# Mutational analysis of a minibinder against Mediator subunit 31

The starting design is a helical minibinder of 66 residues that lays its second and third helices against Mediator of RNA polymerase II transcription subunit 31 from Mucorales.

Target sequence: MTTNGDQEKNRFQIELEFIQCLSNPWYLNNLAQQQYFKDPEFINYLEYLTYWKDPEYAKFVMYPHALYFLDLLQYPQFRDYISTSENTQEVHRMQYYHWMYLRNPPRPSEDPAAAPASAQQEQQPSATSSSSAPTS

Starting binder: MSETLKRAIRLSRKMRANGYSPEEADFVVEMIAKILTEYGNELLAALILFLAEAYFEDYIAYRRAQ

Backbone model:
């Protein structure tokens, strides 16, 4: 039933969806906690996916910062960094500040939380958000 | 002072000049400083700063194009 062209379309879509998940810091943290970064075949797969940086593929990536995370994941230092919840929260906060300003320009002293109707990608992997520790 | 920390301070100043709050701009410098002092890892600090630049320079460029 499935033709060769259909298998290539399925692979394309699977890879694209996975790449877009890389824009979620808590998804990366989960990969680390599941020990995927210890698997050399998974690391080779991340390197293989860098072909999506070519313009003919990158144009389909809805969240271009996902490709920056893919680049960072080529470094073991970043893979180790994202494996702790505190560090993941810092990356998430950086991303939150960016998205907040793109969608909802700041208003004086009114809304510390993000806008009520954030644009949605399809499913984000559920992040286990811990209550943030209020620290410096 | 490390070159990465100098770059973080420059980004923070650009952020303040382009509508980010002092809290948000200070966050970038504090995060990079923490990496440098607690992990002693200049490469990691540079990688995280690259990500911060990509996020915040995109917004700054967007606003200048308006």
């Amino acid at each position: 039933m499935t033709t060769n062209g259909d298998q290539e379309k399925n692979r394309f879509q699977i890879e694209l969806e996975f790449i877009q998940c890389l824009s979620n810091p808590w998804y990366l943290n989960n990969l680390a906690q599941q020990q995927y970064f210890k698997d050399p075949e998974f690391i080779n797969y991340l390197e293989y996916l860098t072909y999506w940086k070519d313009p003919e593929y990158a144009k389909f990536v809805m969240y271009p910062h996902a490709l920056y995370f893919l680049d960072l994941l080529q470094y073991p230092q970043f893979r180790d960094y994202i494996s702790t919840s505190e560090n993941t929260q810092e990356v998430h906060r950086m991303q939150y500040y960016h998205w907040m300003y793109l969608r909802n320009p700041p208003r004086p002293s009114e809304d510390p939380a993000a806008a009520p109707a954030s644009a949605q990608q399809e499913q984000q992997p559920s992040a286990t958000s811990s209550s943030s520790a209020p620290t410096s | 002072m490390s070159e990465t920390l100098k770059r973080a301070i420059r980004l923070s100043r650009k952020m303040r000049a382009n509508g980010y709050s002092p809290e948000e701009a200070d966050f970038v410098v504090e995060m990079i400083a923490k990496i440098l002092t607690e992990y002693g890892n200049e490469l990691l600090a540079a990688l995280i700063l690259f990500l911060a630049e990509a996020y915040f320079e995109d917004y700054i460029a967007y606003r200048r194009a308006q």

Binder helix 3 runs along a largely aromatic surface, with L44 and I48 against target Y81, L51 against target F69, L72 and M94, and Y55 beside target H65 and H98. From helix 2, F27 covers target E90, R93, M94 and Y97, while E24 reaches target Y97 and Y101. All structures and effects on binding are computed, and none has been tested by experiment. Each step mutates the incumbent, the best binder up to that point.

Step 1. I to V at position 35, together with A to Y at position 52, decreases predicted affinity. The shorter V35 only grazes target Y81, against which I35 rests. Y52 keeps the alanine's contact with target M94, but the binder shifts and its F27 and M31 leave that methionine. Either lost packing or added bulk could be responsible.

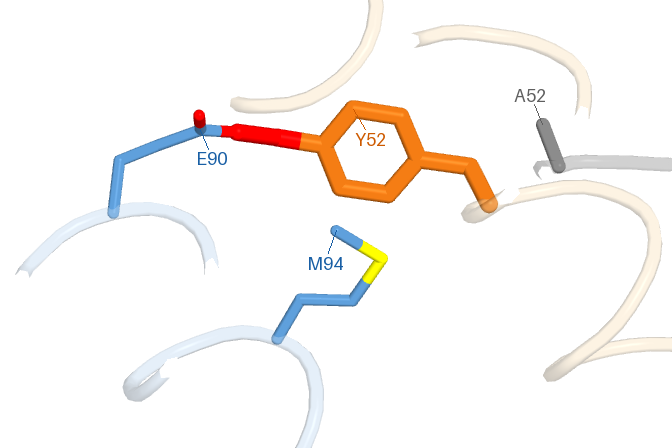
A to Y at position 52 near target E90 and M94, with the old side chain gray, the new one orange and target residues blue. The close-ups each come from a single predicted structure, whose polar contacts are dashed; some don't hold up in repeat predictions, and the text doesn't count them.

Step 2. I to F at position 35 with F to M at position 56 is computed to be strongly unfavorable. In the incumbent, I35 meets target Y81, and F56 lies against target M94, Y97 and H98. The variant cannot be placed reliably, so its contacts offer no explanation.

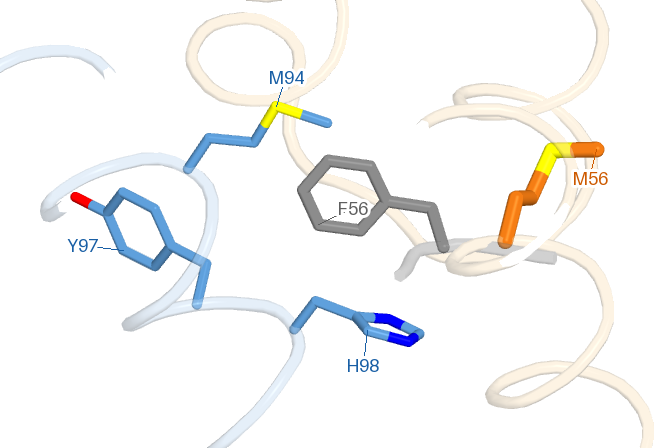
F to M at position 56, with target M94, Y97 and H98.

Step 3. L to F at position 44 is expected to reduce affinity. The ring retains target Q77 and Y81 and adds F78, but binder I48 loses target Y81 and binder F50 loses target L72. The larger side chain may fit only at its neighbors' expense.

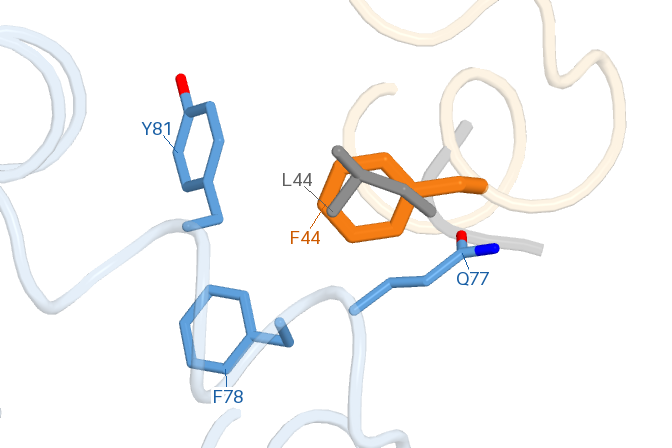
L to F at position 44, beside target Q77, F78 and Y81.

Step 4. E to Q at position 23 and Y to V at position 55 leave predicted affinity about the same. Position 23 gives up a marginal contact with target Y97. V55 still meets target H65 and H98 but loses F69, M94, Q95 and the tyrosine's hydrogen bonds. Gains elsewhere, including a salt bridge from binder K34 to target E90, may compensate. Neither mutation is kept.

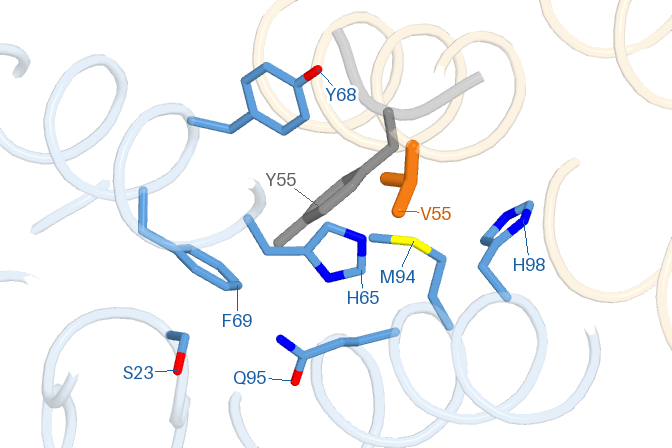
Y to V at position 55, among target H65, F69, M94, Q95 and H98.

Step 5. The combination of E to R at position 24 and L to M at position 47 comes out behind in the prediction. R24 adds contact with target M100 but lacks the hydrogen bond to target Y101, while M47 extends from target Y75 to L72 and Q77. Binder F56 loses target M94 and Y97, suggesting that the longer reach comes with poorer packing elsewhere.

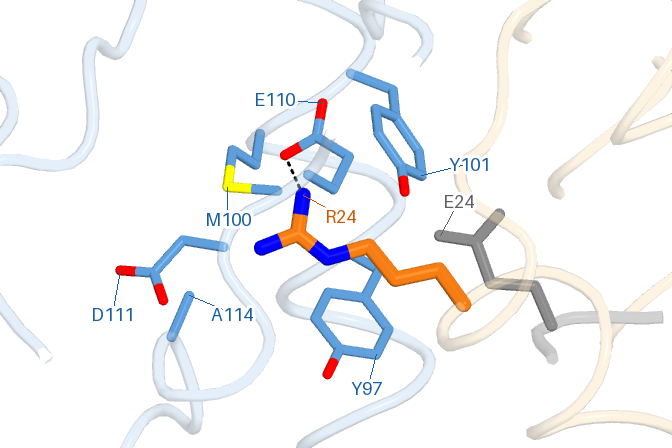
E to R at position 24, near target Y97, M100 and Y101.

Step 6. L to I at position 51 is disfavored by the calculation. Isoleucine keeps target F69, L72 and M94 and adds Y68, so the contacts do not explain the decline. Branching next to the backbone may suit this helical site less well.

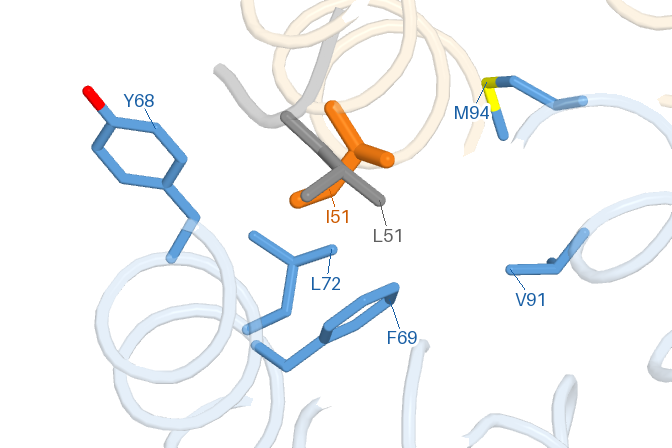
L to I at position 51, with target Y68, F69, L72 and M94.

Step 7. With E to Q at position 24, predicted affinity increases, and the variant becomes the incumbent. The amide preserves the packing against target Y97 and Y101 and the hydrogen bond to Y101. The binder shifts, moving its M31 from target M94 to E90 and V91 and bringing its L51 onto target Y68. A neutral side chain is plausibly easier than a carboxylate to withdraw from water against these rings.

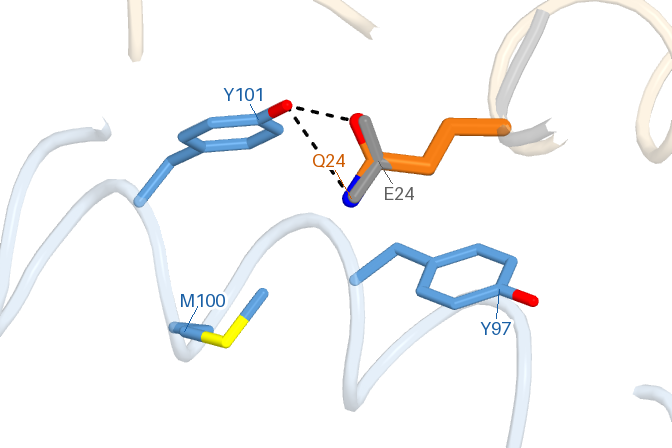
E to Q at position 24, near target Y97, M100 and Y101, with the old binder overlaid on the new pose.

Step 8. L to W at position 44 with Y to V at position 62 sharply decreases predicted affinity. Beforehand, L44 rests on target Q77 and Y81, and Y62 on target L102 and P105. No dependable arrangement emerges for the variant, leaving crowding at 44 and lost packing at 62 as unresolved possibilities.

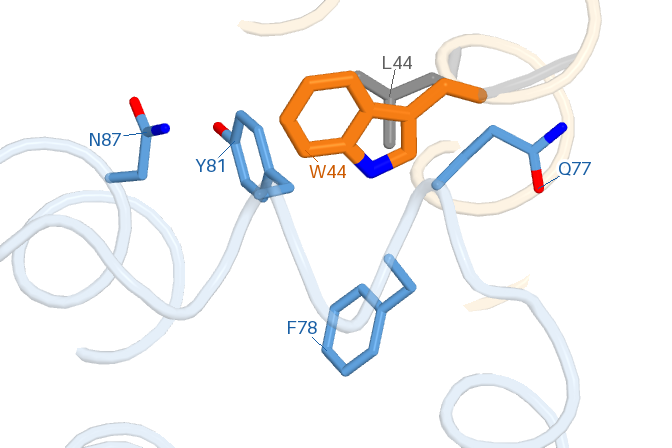
L to W at position 44, overlaid on the earlier pose beside target Q77, F78, Y81 and N87.

Step 9. I to M at position 35 is strongly disfavored by the calculation. Both residues lie against target Y81, and the contacts leave the large effect unexplained. The more rigid isoleucine may present a better shape to the ring.

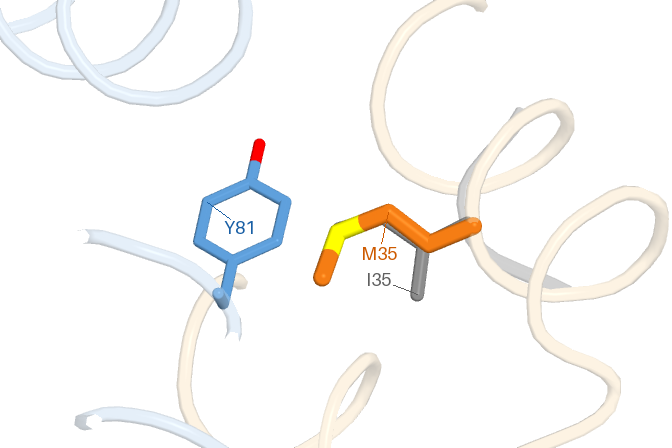
I to M at position 35, next to target Y81.

Step 10. Y to I at position 39 is computed to be roughly neutral and is not retained. Isoleucine maintains contact with target Y81 but cannot hydrogen bond to target N87, while binder M31 regains target M94. The hydrogen bond appears dispensable or readily offset.

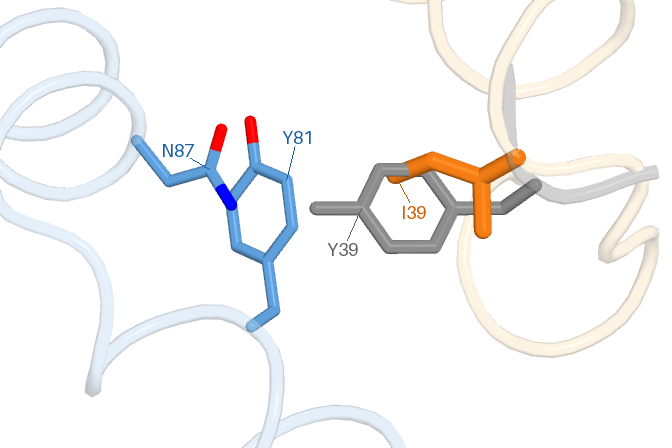
Y to I at position 39, with target Y81 and N87.

Step 11. L to A at position 44 is expected to reduce affinity greatly. Leucine spans target Q77 and Y81, whereas alanine makes no persistent contact. Taken with step 3, this suggests that the site needs a hydrophobic side chain of intermediate size.

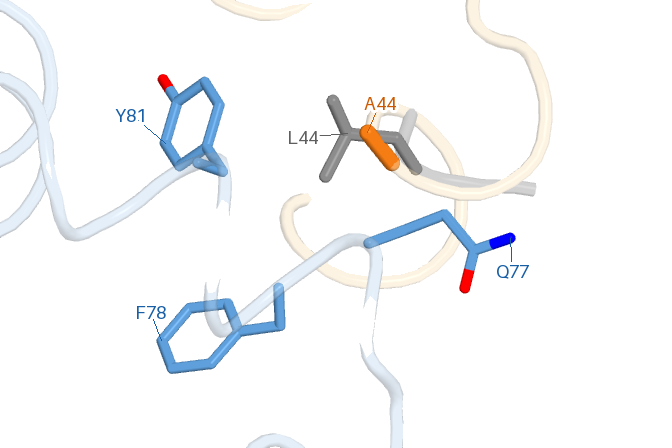
L to A at position 44, near target Q77, F78 and Y81.

Step 12. F to D at position 27 comes out far behind in the prediction. The ring's packing across target E90, R93, M94 and Y97 shrinks to a glancing contact with R93, and the binder shifts. Lost nonpolar surface is the likely cause, perhaps compounded by a negative charge near target E90.

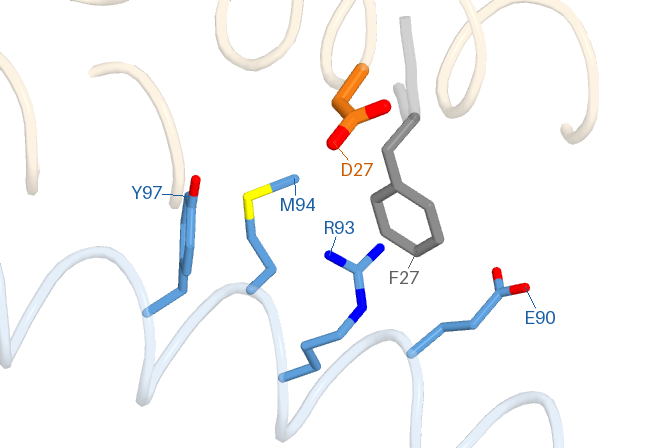
F to D at position 27, with target E90, R93, M94 and Y97.

Step 13. Y to F at position 55 is computed to be favorable and is carried forward. In the incumbent, Y55 contacts target H65, Y68, M94, Q95 and H98 but no longer has its original hydrogen bond to Q95. Phenylalanine holds these contacts and adds target F69, and binder A52 returns to target M94. Removing an unpaired hydroxyl probably lets the ring settle better.

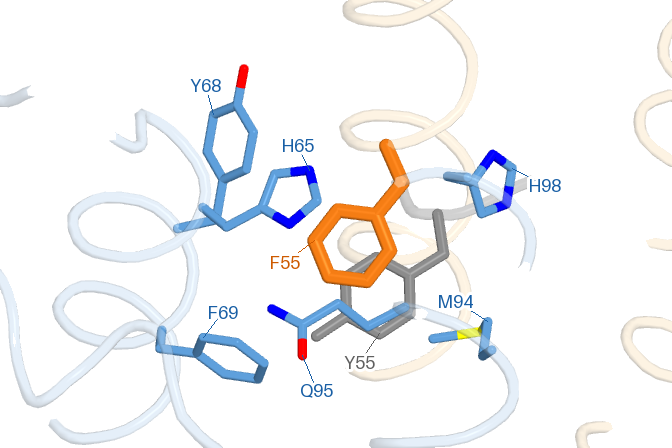
Y to F at position 55, among target H65, Y68, F69, M94, Q95 and H98.

Step 14. N to S at position 18 and Y to A at position 59 are together expected to enhance affinity, and both enter the incumbent. Where N18 has no lasting contact, S18 forms a backbone hydrogen bond with target Y101. A59 still touches target Y101 and adds L102. Binder I60 also reaches target Y101, and binder E23 hydrogen bonds to target Y97. Smaller side chains may allow a closer approach, although their contributions cannot be separated.

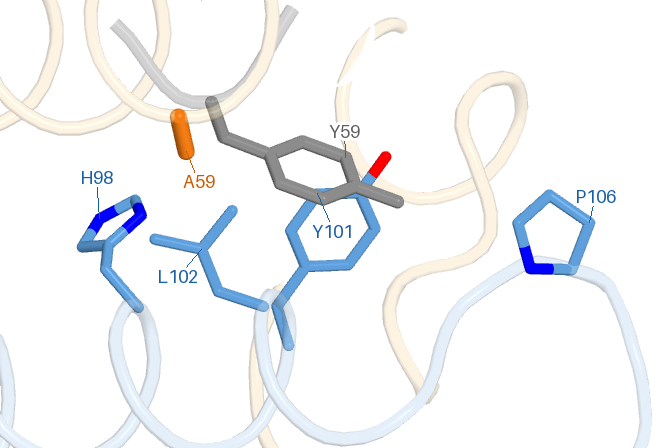
Y to A at position 59, near target H98, Y101, L102 and P106.

Step 15. After Y to F at position 20, predicted affinity decreases. This loop residue stays on target Y101 but loses both its hydrogen bond and its packing with target H98. Binder F56 gains contacts as M31 loses them. Unlike the hydroxyl removed in step 13, this one has a partner, which may explain the opposite result.

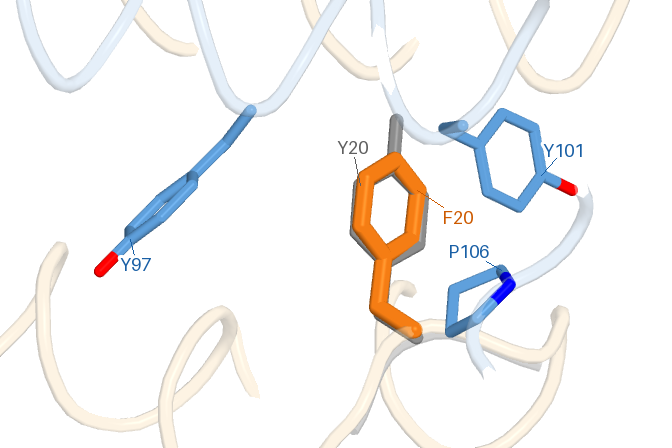
Y to F at position 20, near target Y97, Y101 and P106, with the old binder overlaid on the new pose.

Step 16. Q to E at position 24 is computed to be unfavorable. Contact with target Y97 persists, but the binder shifts and its E23 loses the hydrogen bond to that tyrosine. This reversal of step 7 supports the inference that a negative charge is costly here.

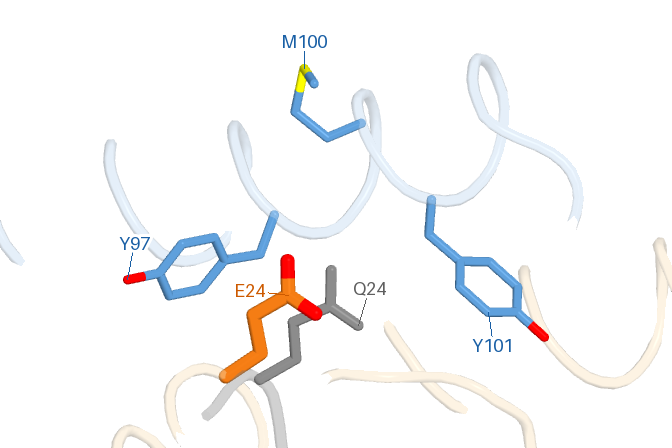
Q to E at position 24, beside target Y97, M100 and Y101.

Step 17. Y to W at position 20, paired with P to D at position 22, greatly decreases predicted affinity. W20 lies on target Y97 and Y101 without the tyrosine's hydrogen bond to target H98, and binder R63 loses its bond to the backbone of target Y101. Neither residue at 22 makes sustained target contact, but an effect through the binder's own conformation remains possible.

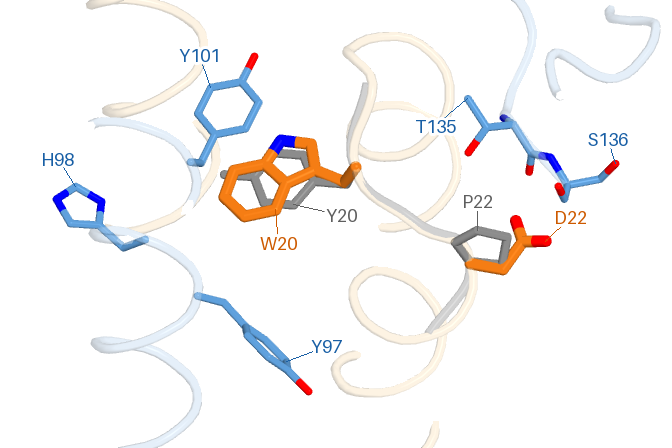
Y to W at position 20 and P to D at position 22, with target Y97, H98 and Y101 and the old binder overlaid on the new pose.

Step 18. Q to M at position 24 comes out about level in the prediction, so the incumbent stands. Methionine keeps target Y97 and adds M100. Its tolerance suggests that lack of charge matters more here than the amide itself.

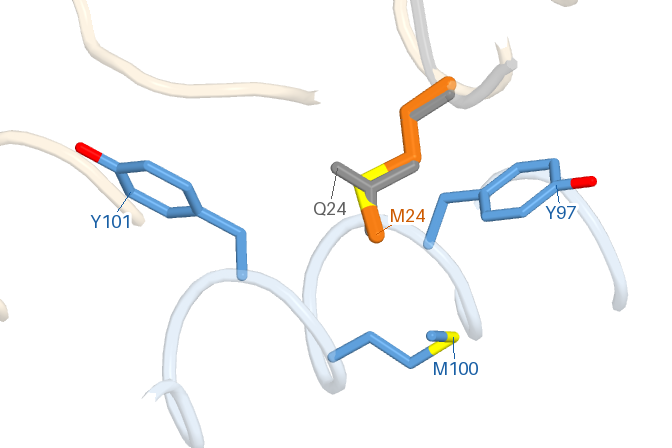
Q to M at position 24, with target Y97, M100 and Y101.

Step 19. F to E at position 27 with L to N at position 43 is disfavored by the calculation. E27 forms a salt bridge with target R93 and a hydrogen bond with target Y97, but abandons target E90 and M94, and binder E23 loses its own bond to Y97. N43 only brushes target Q77, on which leucine rests. The polar gains apparently fail to repay the combined losses.

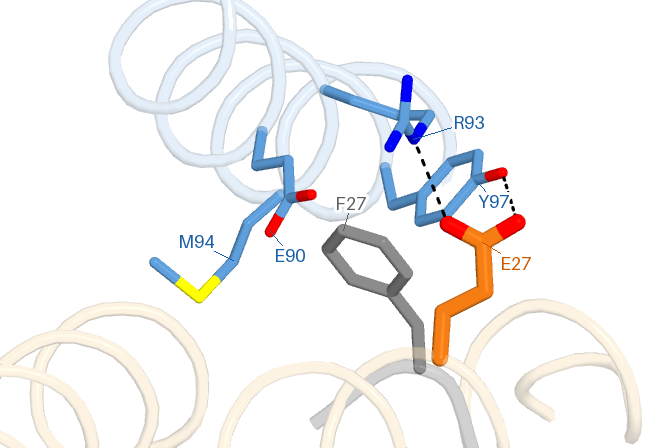
F to E at position 27, near target E90, R93, M94 and Y97.

The best design is the incumbent from step 14, which has a confidently modeled interface and comes out far ahead of the start in the prediction. It carries N to S at position 18, E to Q at position 24, Y to F at position 55 and Y to A at position 59.

Final binder: MSETLKRAIRLSRKMRASGYSPEQADFVVEMIAKILTEYGNELLAALILFLAEAFFEDAIAYRRAQ

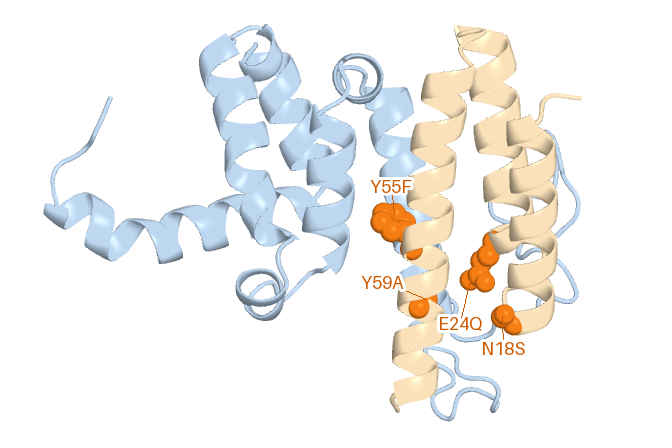
The final complex, with the target pale blue, the binder pale orange and side chains that differ from the start as orange spheres.

Against this target, the predictions favor a closely fitted hydrophobic face on binder helices 2 and 3. Phenylalanine suits position 27, across target E90, R93, M94 and Y97, and position 55, among target H65, F69 and H98. Leucine is preferred at 51, against target F69, L72 and M94, while leucine at 44 and isoleucine at 35 cover target Y81. Position 39 accepts either tyrosine or isoleucine.

Around target Y97, H98 and Y101, the calculation favors a hydrogen-bonding tyrosine at binder position 20, an uncharged glutamine or methionine at 24, and serine at 18 combined with alanine at 59. It argues against acidic residues at 24 and 27, a much smaller or bulkier residue at 44, and even the conservative substitutions of methionine at 35 and isoleucine at 51. Touching more of the target does not by itself raise predicted affinity; side-chain shape and partners for polar groups appear to matter more.